A tryptophan sits in a loop between two cysteines, with a helix bearing a phenylalanine nearby. This is the site our nanobody faces on an AI2M/AI1M-like HNH endonuclease domain-containing protein from Bacillota. Every structure and effect here comes from computed prediction rather than measurement.

Target sequence, possibly a single domain: MIHKQKFYLKKPTLGLRLKNNKCEWCGKETNNLKVYQVKKLKDLIDEYAWHVFMKSINRKTLVVCNECFEKINNSNEE

Starting nanobody: QVQLQESGGGLVQAGGSLRLSCAASGSISSFPYMGWYRQAPGKQREFVAISIYFLNPYAGSVKGRFTISRDNAKNTVYLQMNSLEPEDTAVYYCNVLYGGRDYWGQGTQVTVSA

This is the structural model for those sequences.
């Protein structure tokens, strides 16, 4: 069985990240997760912590609990 | 419940350095996210630096001058501030994010004189 072959791709799908049952921002363990998404990392200014974090991990999506999703969206609307 | 106590603020001349500390206490014994925000008079509170997992994101205005570090055994986060400028003058707040909720300290004043 060659299960390590998929592991070496190093790009887990969004579906796999949603199944981790963990908020990628606050670390809360929950199965109630939402996806925060931006269009382009390069268009983000270094004003919000979650944007700098997403740039540092080079991902346009962040899988987060409901509380973090609401915080991020409320802050960005300002 | 989380209680946060900042220390280390004060008055310093431009070009100088300060080190802030924040100790977390309460019913929670470990924190995946600890960080620093600041608020200057008449401005909104802004992100400065966070320690999250093994990464240390910084706001663009402080990158290269400020260093966040952390002692997990003491639930304490530090902010080393070098090459301080008058524009760094603000109340600095310790922040913990746990269970989707933010916890804040009372703040420590940092004043940088020309």
């Amino acid at each position: 069985m060659i299960h390590k072959q998929k592991f070496y791709l190093k790009k887990p799908t969004l579906g796999l990240r949603l199944k981790n049952n963990k908020c990628e921002w606050c670390g809360k363990e929950t199965n109630n997760l939402k996806v925060y998404q931006v269009k382009k990392l390069k268009d983000l200014i270094d004003e919000y912590a979650w944007h700098v974090f997403m740039k540092s991990i080079n991902r346009k999506t962040l899988v987060v609990c409901n509380e973090c999703f609401e915080k991020i969206n409320n802050s960005n609307e300002e | 419940q989380v209680q946060l106590q900042e220390s280390g603020g004060g008055l310093v001349q431009a070009g100088g350095s300060l080190r802030l500390s924040c100790a977390a206490s309460g019913s929670i014994s470990s924190f995946p996210y600890m960080g620093w925000y600041r608020q200057a008079p008449g401005k909104q509170r802004e992100f400065v630096a966070i320690s999250i997992y093994f990464l240390n994101p910084y706001a663009g205005s402080v990158k290269g001058r400020f260093t966040i570090s952390r002692d997990n055994a003491k639930n304490t986060v530090y902010l080393q501030m070098n090459s301080l400028e008058p524009e760094d003058t603000a109340v600095y707040y310790c922040n913990v994010l746990y269970g989707g909720r933010d916890y804040w300290g009372q703040g420590t004043q940092v004043t940088v004189s020309a």

Numbering is sequential along each chain. Target residues are marked as such; all others are the binder's.

At the start, Y33 in CDR1, I50 and I52 in CDR2, and L97 in CDR3 surround that tryptophan, target W25. Framework F47 and CDR2 meet the helix carrying target A49, V52 and F53, while D102 forms a salt bridge with target K71.

## Round 1: I52N/Y53W

Problem: Is I52N/Y53W predicted to bind worse than the starting design?

Solution: Yes, far worse, with no reliable placement on the target. I52 lies against target W25 and F53, while Y53 contacts target F53 and hydrogen-bonds to the backbone of target E24. Polar asparagine may suit those rings poorly, and tryptophan lacks tyrosine's hydroxyl. Either could be responsible.

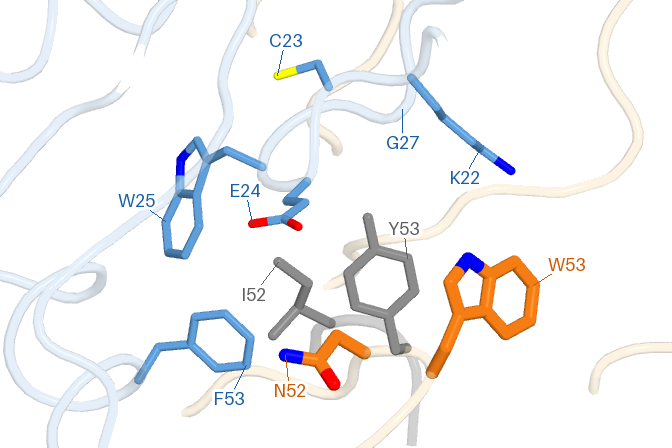
I52N/Y53W near target E24, W25 and F53, with old side chains gray, new ones orange and target residues blue. Throughout, dashed lines are the polar contacts of just the one model drawn; the discussion ignores those that don't recur across predictions.

## Round 2: Y53M/L97V

Problem: Is Y53M/L97V expected to bind more tightly than the starting design?

Solution: No, predicted binding is weaker. M53 loses the hydrogen bond and only grazes target F53. The shorter V97 keeps leucine's contact with target C26 but no longer reaches target W25. We cannot say which loss matters.

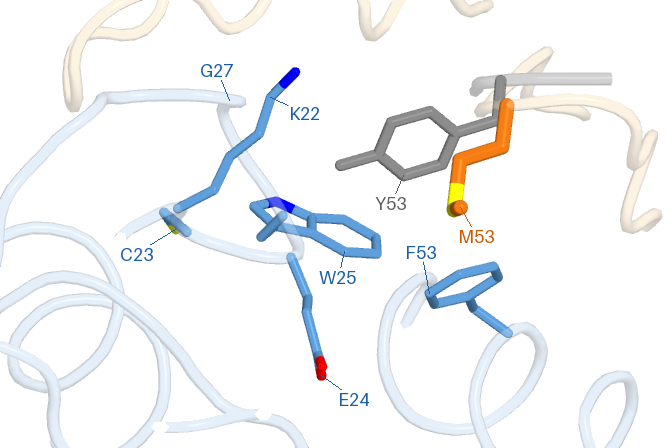
Y53M near target E24 and F53.

## Round 3: Y53N/L97I

Problem: How does Y53N/L97I stack up against the starting design in predicted binding?

Solution: Far behind, and its position on the target is uncertain. Asparagine can hydrogen-bond but offers no ring to target F53. Isoleucine branches closer to the backbone than leucine, which might spoil the fit against target W25 and C26.

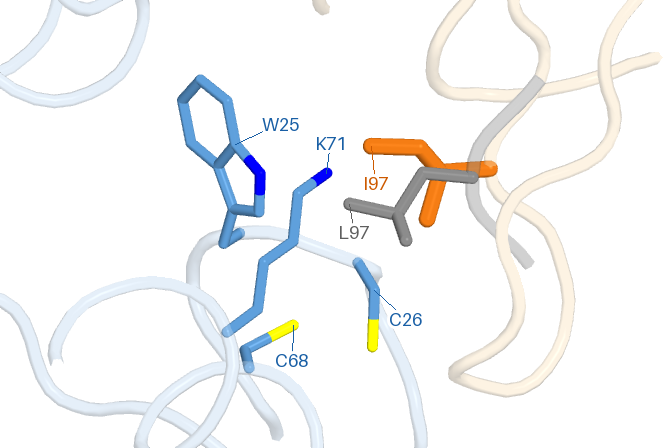
L97I near target W25 and C26.

## Round 4: Y33W/Y53L

Problem: Is Y33W/Y53L predicted to be a worse binder than the starting design?

Solution: Yes, much worse, and no trustworthy complex emerges. A larger ring at 33 may crowd target W25, while L53 has no side-chain group for bonding to the backbone of target E24.

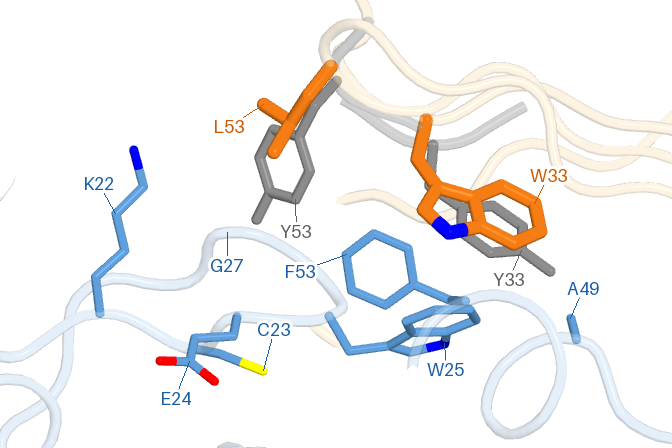
Y33W/Y53L near target E24, W25 and F53.

## Round 5: I52Y/Y53D/Y58W

Problem: Does I52Y/Y53D/Y58W bind more tightly than the starting design in the prediction?

Solution: No, it is far weaker, without a dependable binding position. Y52 adds bulk beside target W25 and F53, and D53 brings negative charge near target E24. Y58 in CDR2 only brushes target V52, so its role is unclear.

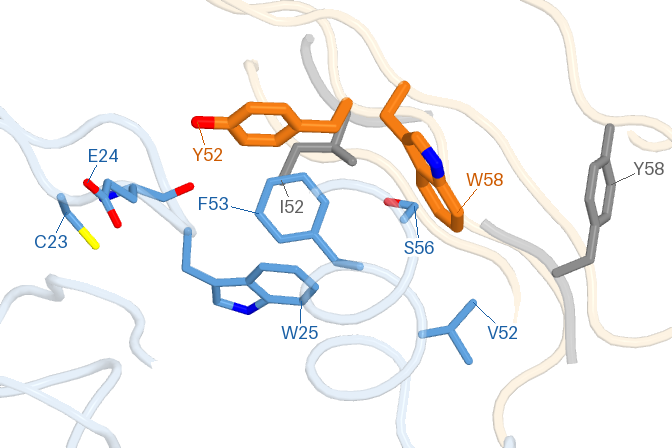
I52Y and Y58W, with the variant laid onto the earlier design's pose, near target W25, V52 and F53.

## Round 6: Y33R

Problem: Where does Y33R stand against the starting design in modelled binding?

Solution: Ahead, so it becomes the best design so far. Both tyrosine and arginine rest against target W25, so the contacts alone do not explain the gain. Arginine's flat, positive tip can interact favorably with an aromatic ring, which is one possible reason.

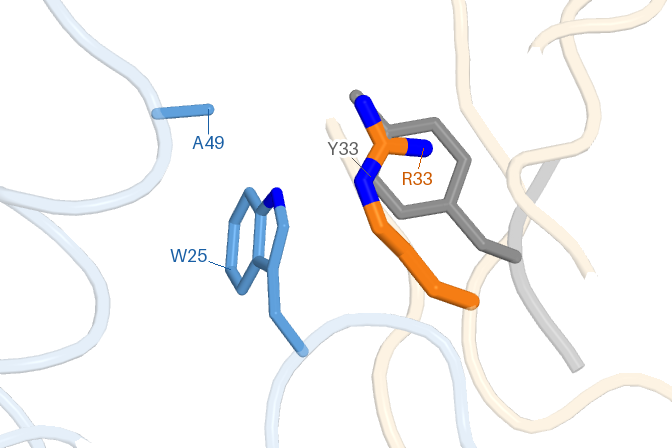
Y33R near target W25 and A49.

## Round 7: I52Y/L97I

Problem: Is I52Y/L97I expected to bind worse than the best design so far?

Solution: Yes, far worse, with no credible placement. I52 lies against target W25 and F53, and L97 now touches target W25, C26 and C68. Added bulk at 52 or altered branching at 97 could disrupt that fit, but neither is tested alone.

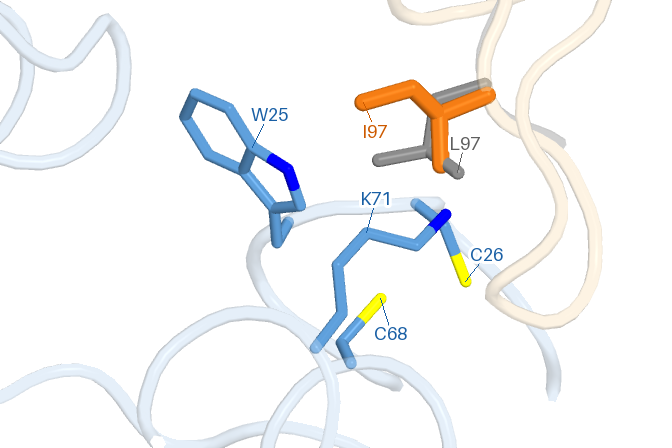
L97I near target W25, C26 and C68.

## Round 8: R33L/P57M

Problem: Is R33L/P57M predicted to bind more tightly than the best design so far?

Solution: No, more weakly. L33 still meets target W25, and M57 in CDR2 still meets target V52 and F53. With the partners unchanged, we can only suspect the loss of arginine's charge or proline's rigidity.

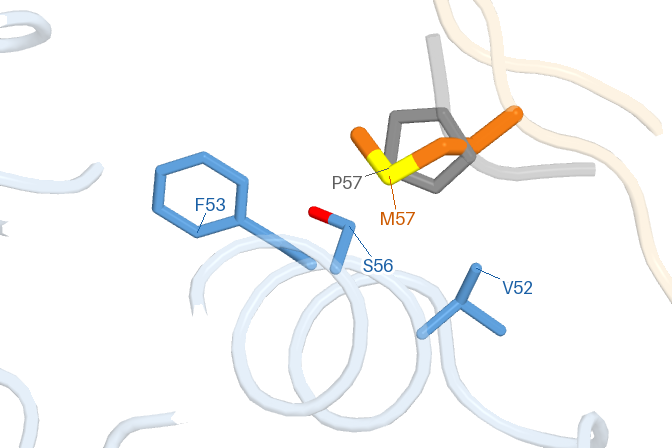
P57M near target V52, F53 and S56.

## Round 9: Y98I

Problem: How does Y98I compare with the best design so far in predicted binding?

Solution: Roughly level, so Y98 stays. Either side chain at this CDR3 position only skims target C26, suggesting that the ring contributes little to the interface.

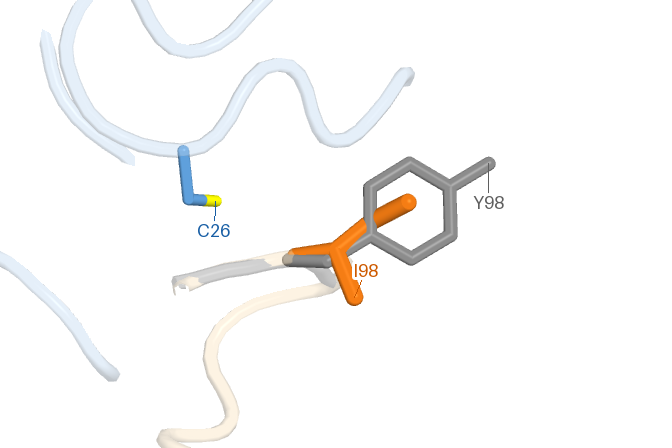
Y98I near target C26.

## Round 10: I50L

Problem: Is I50L predicted to bind worse than the best design so far?

Solution: Yes, worse. L50 keeps isoleucine's contacts with target W25 and A49, but framework F47 loses touch with target Y48. The two isomers are similarly hydrophobic, so shape probably matters here, with effects reaching a neighboring contact.

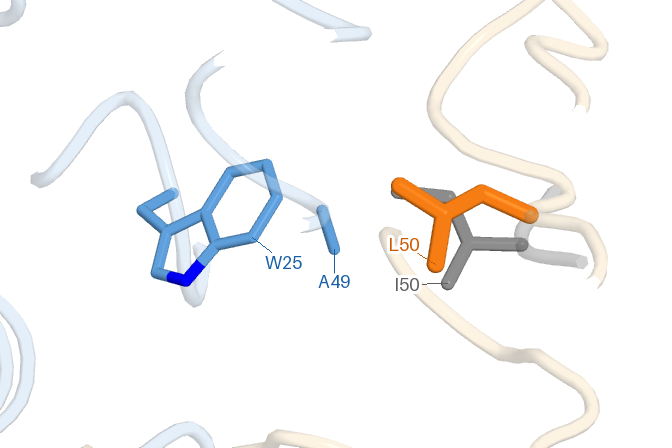
I50L near target W25 and A49.

## Round 11: P32V

Problem: Is P32V expected to bind more tightly than the best design so far?

Solution: No, predicted binding is essentially unchanged, and P32 stays. Valine turns this CDR1 position's glancing touch on target C26 and G27 into firmer contact. That small hydrophobic addition is apparently not enough to matter.

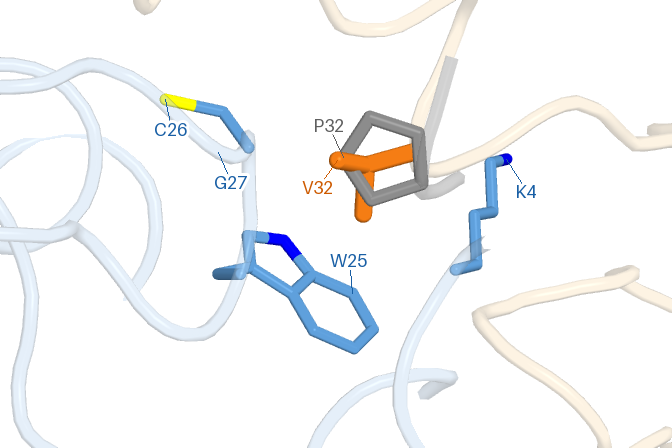
P32V near target C26 and G27.

## Round 12: G99N

Problem: How does G99N fare against the best design so far in modelled binding?

Solution: About level, so G99 stays. Like glycine, asparagine in this part of CDR3 makes only faint contact with target C26 and K28, and its amide finds no hydrogen bond to the target.

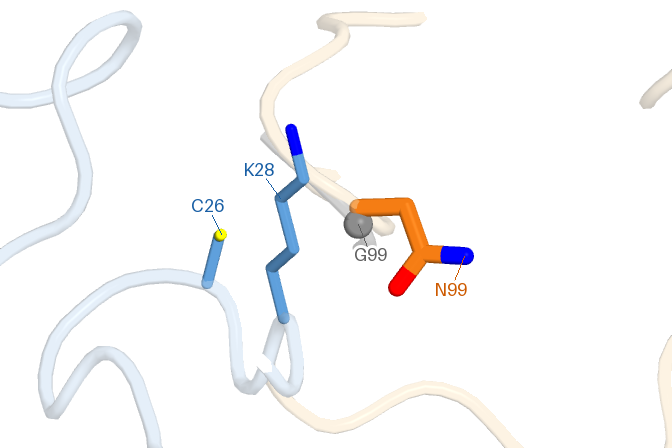
G99N near target C26 and K28.

## Round 13: P32Y/L97V

Problem: Is P32Y/L97V predicted to bind worse than the best design so far?

Solution: No, it is better, and both mutations join R33. Where proline hardly touched, Y32 lies along target K22 and E24 through G27, hydrogen-bonding to the backbone of target C23 and E24. R33 gains a hydrogen bond to the backbone of target W25.

There are losses too. V97 keeps target C26 but gives up target W25 and C68. The hydrogen bonds from Y53 to target E24 and from the G100 backbone to target K71 disappear. Tyrosine's reach and hydroxyl plausibly outweigh all this, although neither mutation is isolated.

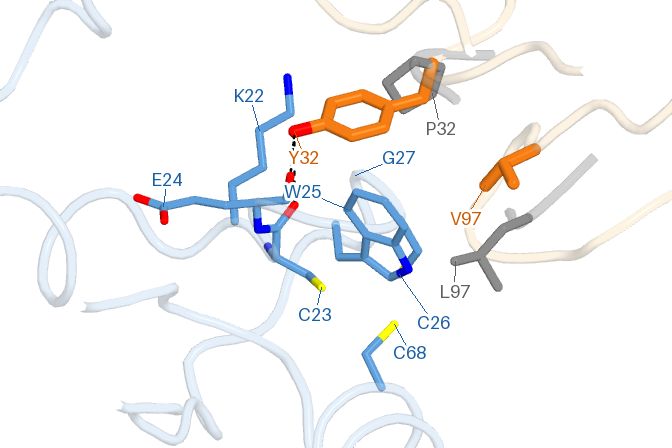
P32Y/L97V along the target loop from K22 to G27, with target C68 also drawn.

## Round 14: F54G/L55Y

Problem: Is F54G/L55Y predicted to bind more tightly than the best design so far?

Solution: No, about equally, and the pair is set aside. In CDR2, F54 contacts target F7, whereas G54 only grazes target K4. L55 meets target F7 and F53, whereas Y55 meets target S56 and I57. One patch seems to be traded for another of similar value.

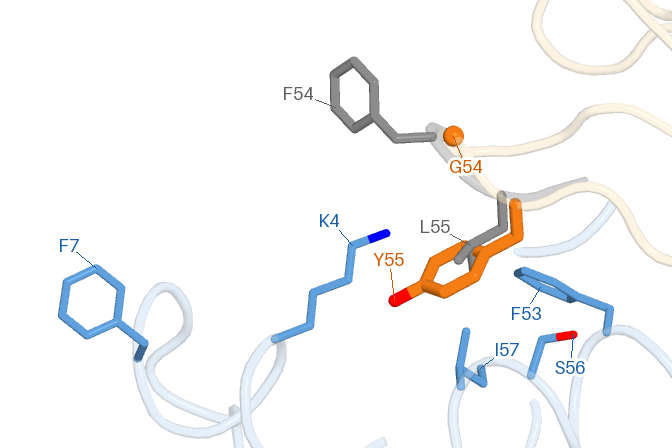
F54G/L55Y near target F7, F53, S56 and I57.

## Round 15: Y32I/I52L/P57W

Problem: How does Y32I/I52L/P57W stack up against the best design so far in predicted binding?

Solution: Far behind, with no convincing complex. I32 cannot supply tyrosine's side-chain hydrogen bonding to the target loop. L52 changes the shape against target W25 and F53, and W57 adds bulk beside target V52 and F53. Any of these could contribute.

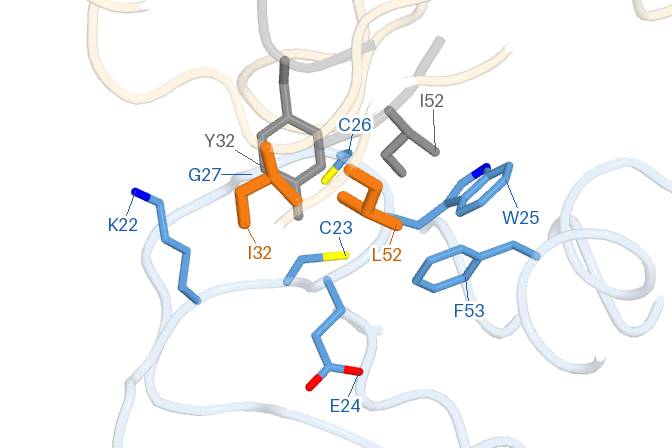
Y32I and I52L near target C23, E24, W25 and F53.

## Round 16: F54G/L55Y/Y58S

Problem: Is F54G/L55Y/Y58S expected to bind worse than the best design so far?

Solution: No, it is better, and all three mutations are kept. G54 has no lasting target contact, Y55 again moves to target S56 and I57, and P57 loses target F53. Y58 brushed target D46 and V52; S58 brushes only the latter.

Only Y58S separates this from round 14, so it makes the difference in this setting. The contacts do not show why, though a smaller side chain may let the neighboring backbone settle against the target.

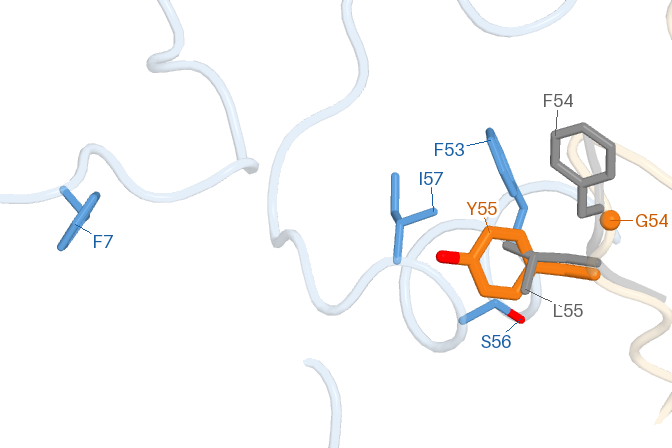
F54G and L55Y near target F7, F53, S56 and I57.

## What this target wants

The best design overall carries P32Y/Y33R/F54G/L55Y/Y58S/L97V. It is predicted to bind far better than the start, with a confidently modelled interface.

Final nanobody: QVQLQESGGGLVQAGGSLRLSCAASGSISSFYRMGWYRQAPGKQREFVAISIYGYNPSAGSVKGRFTISRDNAKNTVYLQMNSLEPEDTAVYYCNVVYGGRDYWGQGTQVTVSA

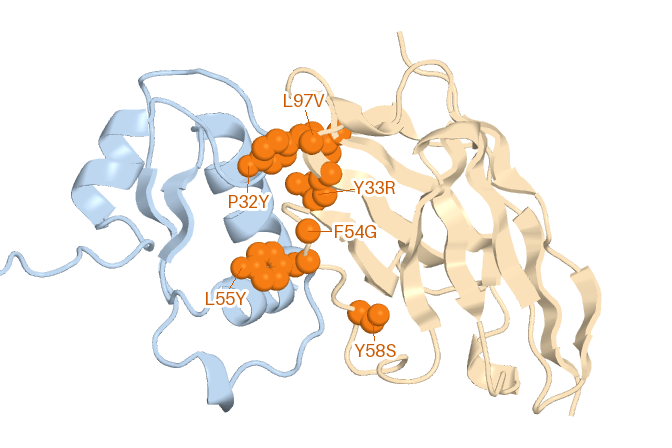
The whole final complex, with the target pale blue, the binder pale orange and side chains that differ from the start as orange spheres.

The predictions favor enclosing target W25 while hydrogen-bonding to the backbone of its loop. That means tyrosine at 32, arginine at 33 and isoleucines at 50 and 52, with hydrophobic V97 against target C26.

Along the target helix, they favor hydrophobic or aromatic contact from F47, Y53, Y55 and P57, with small S58 accompanying G54 and Y55. The G60 backbone bonds to that of target D46, and acidic D102 pairs with target K71. The substitutions tried at 98 and 99 make little difference.

The predictions argue against leucine at 50 and for caution in replacing I52, Y53 or P57, or putting isoleucine at 97. Every variant with one of those latter changes falls behind, although always in company with other mutations.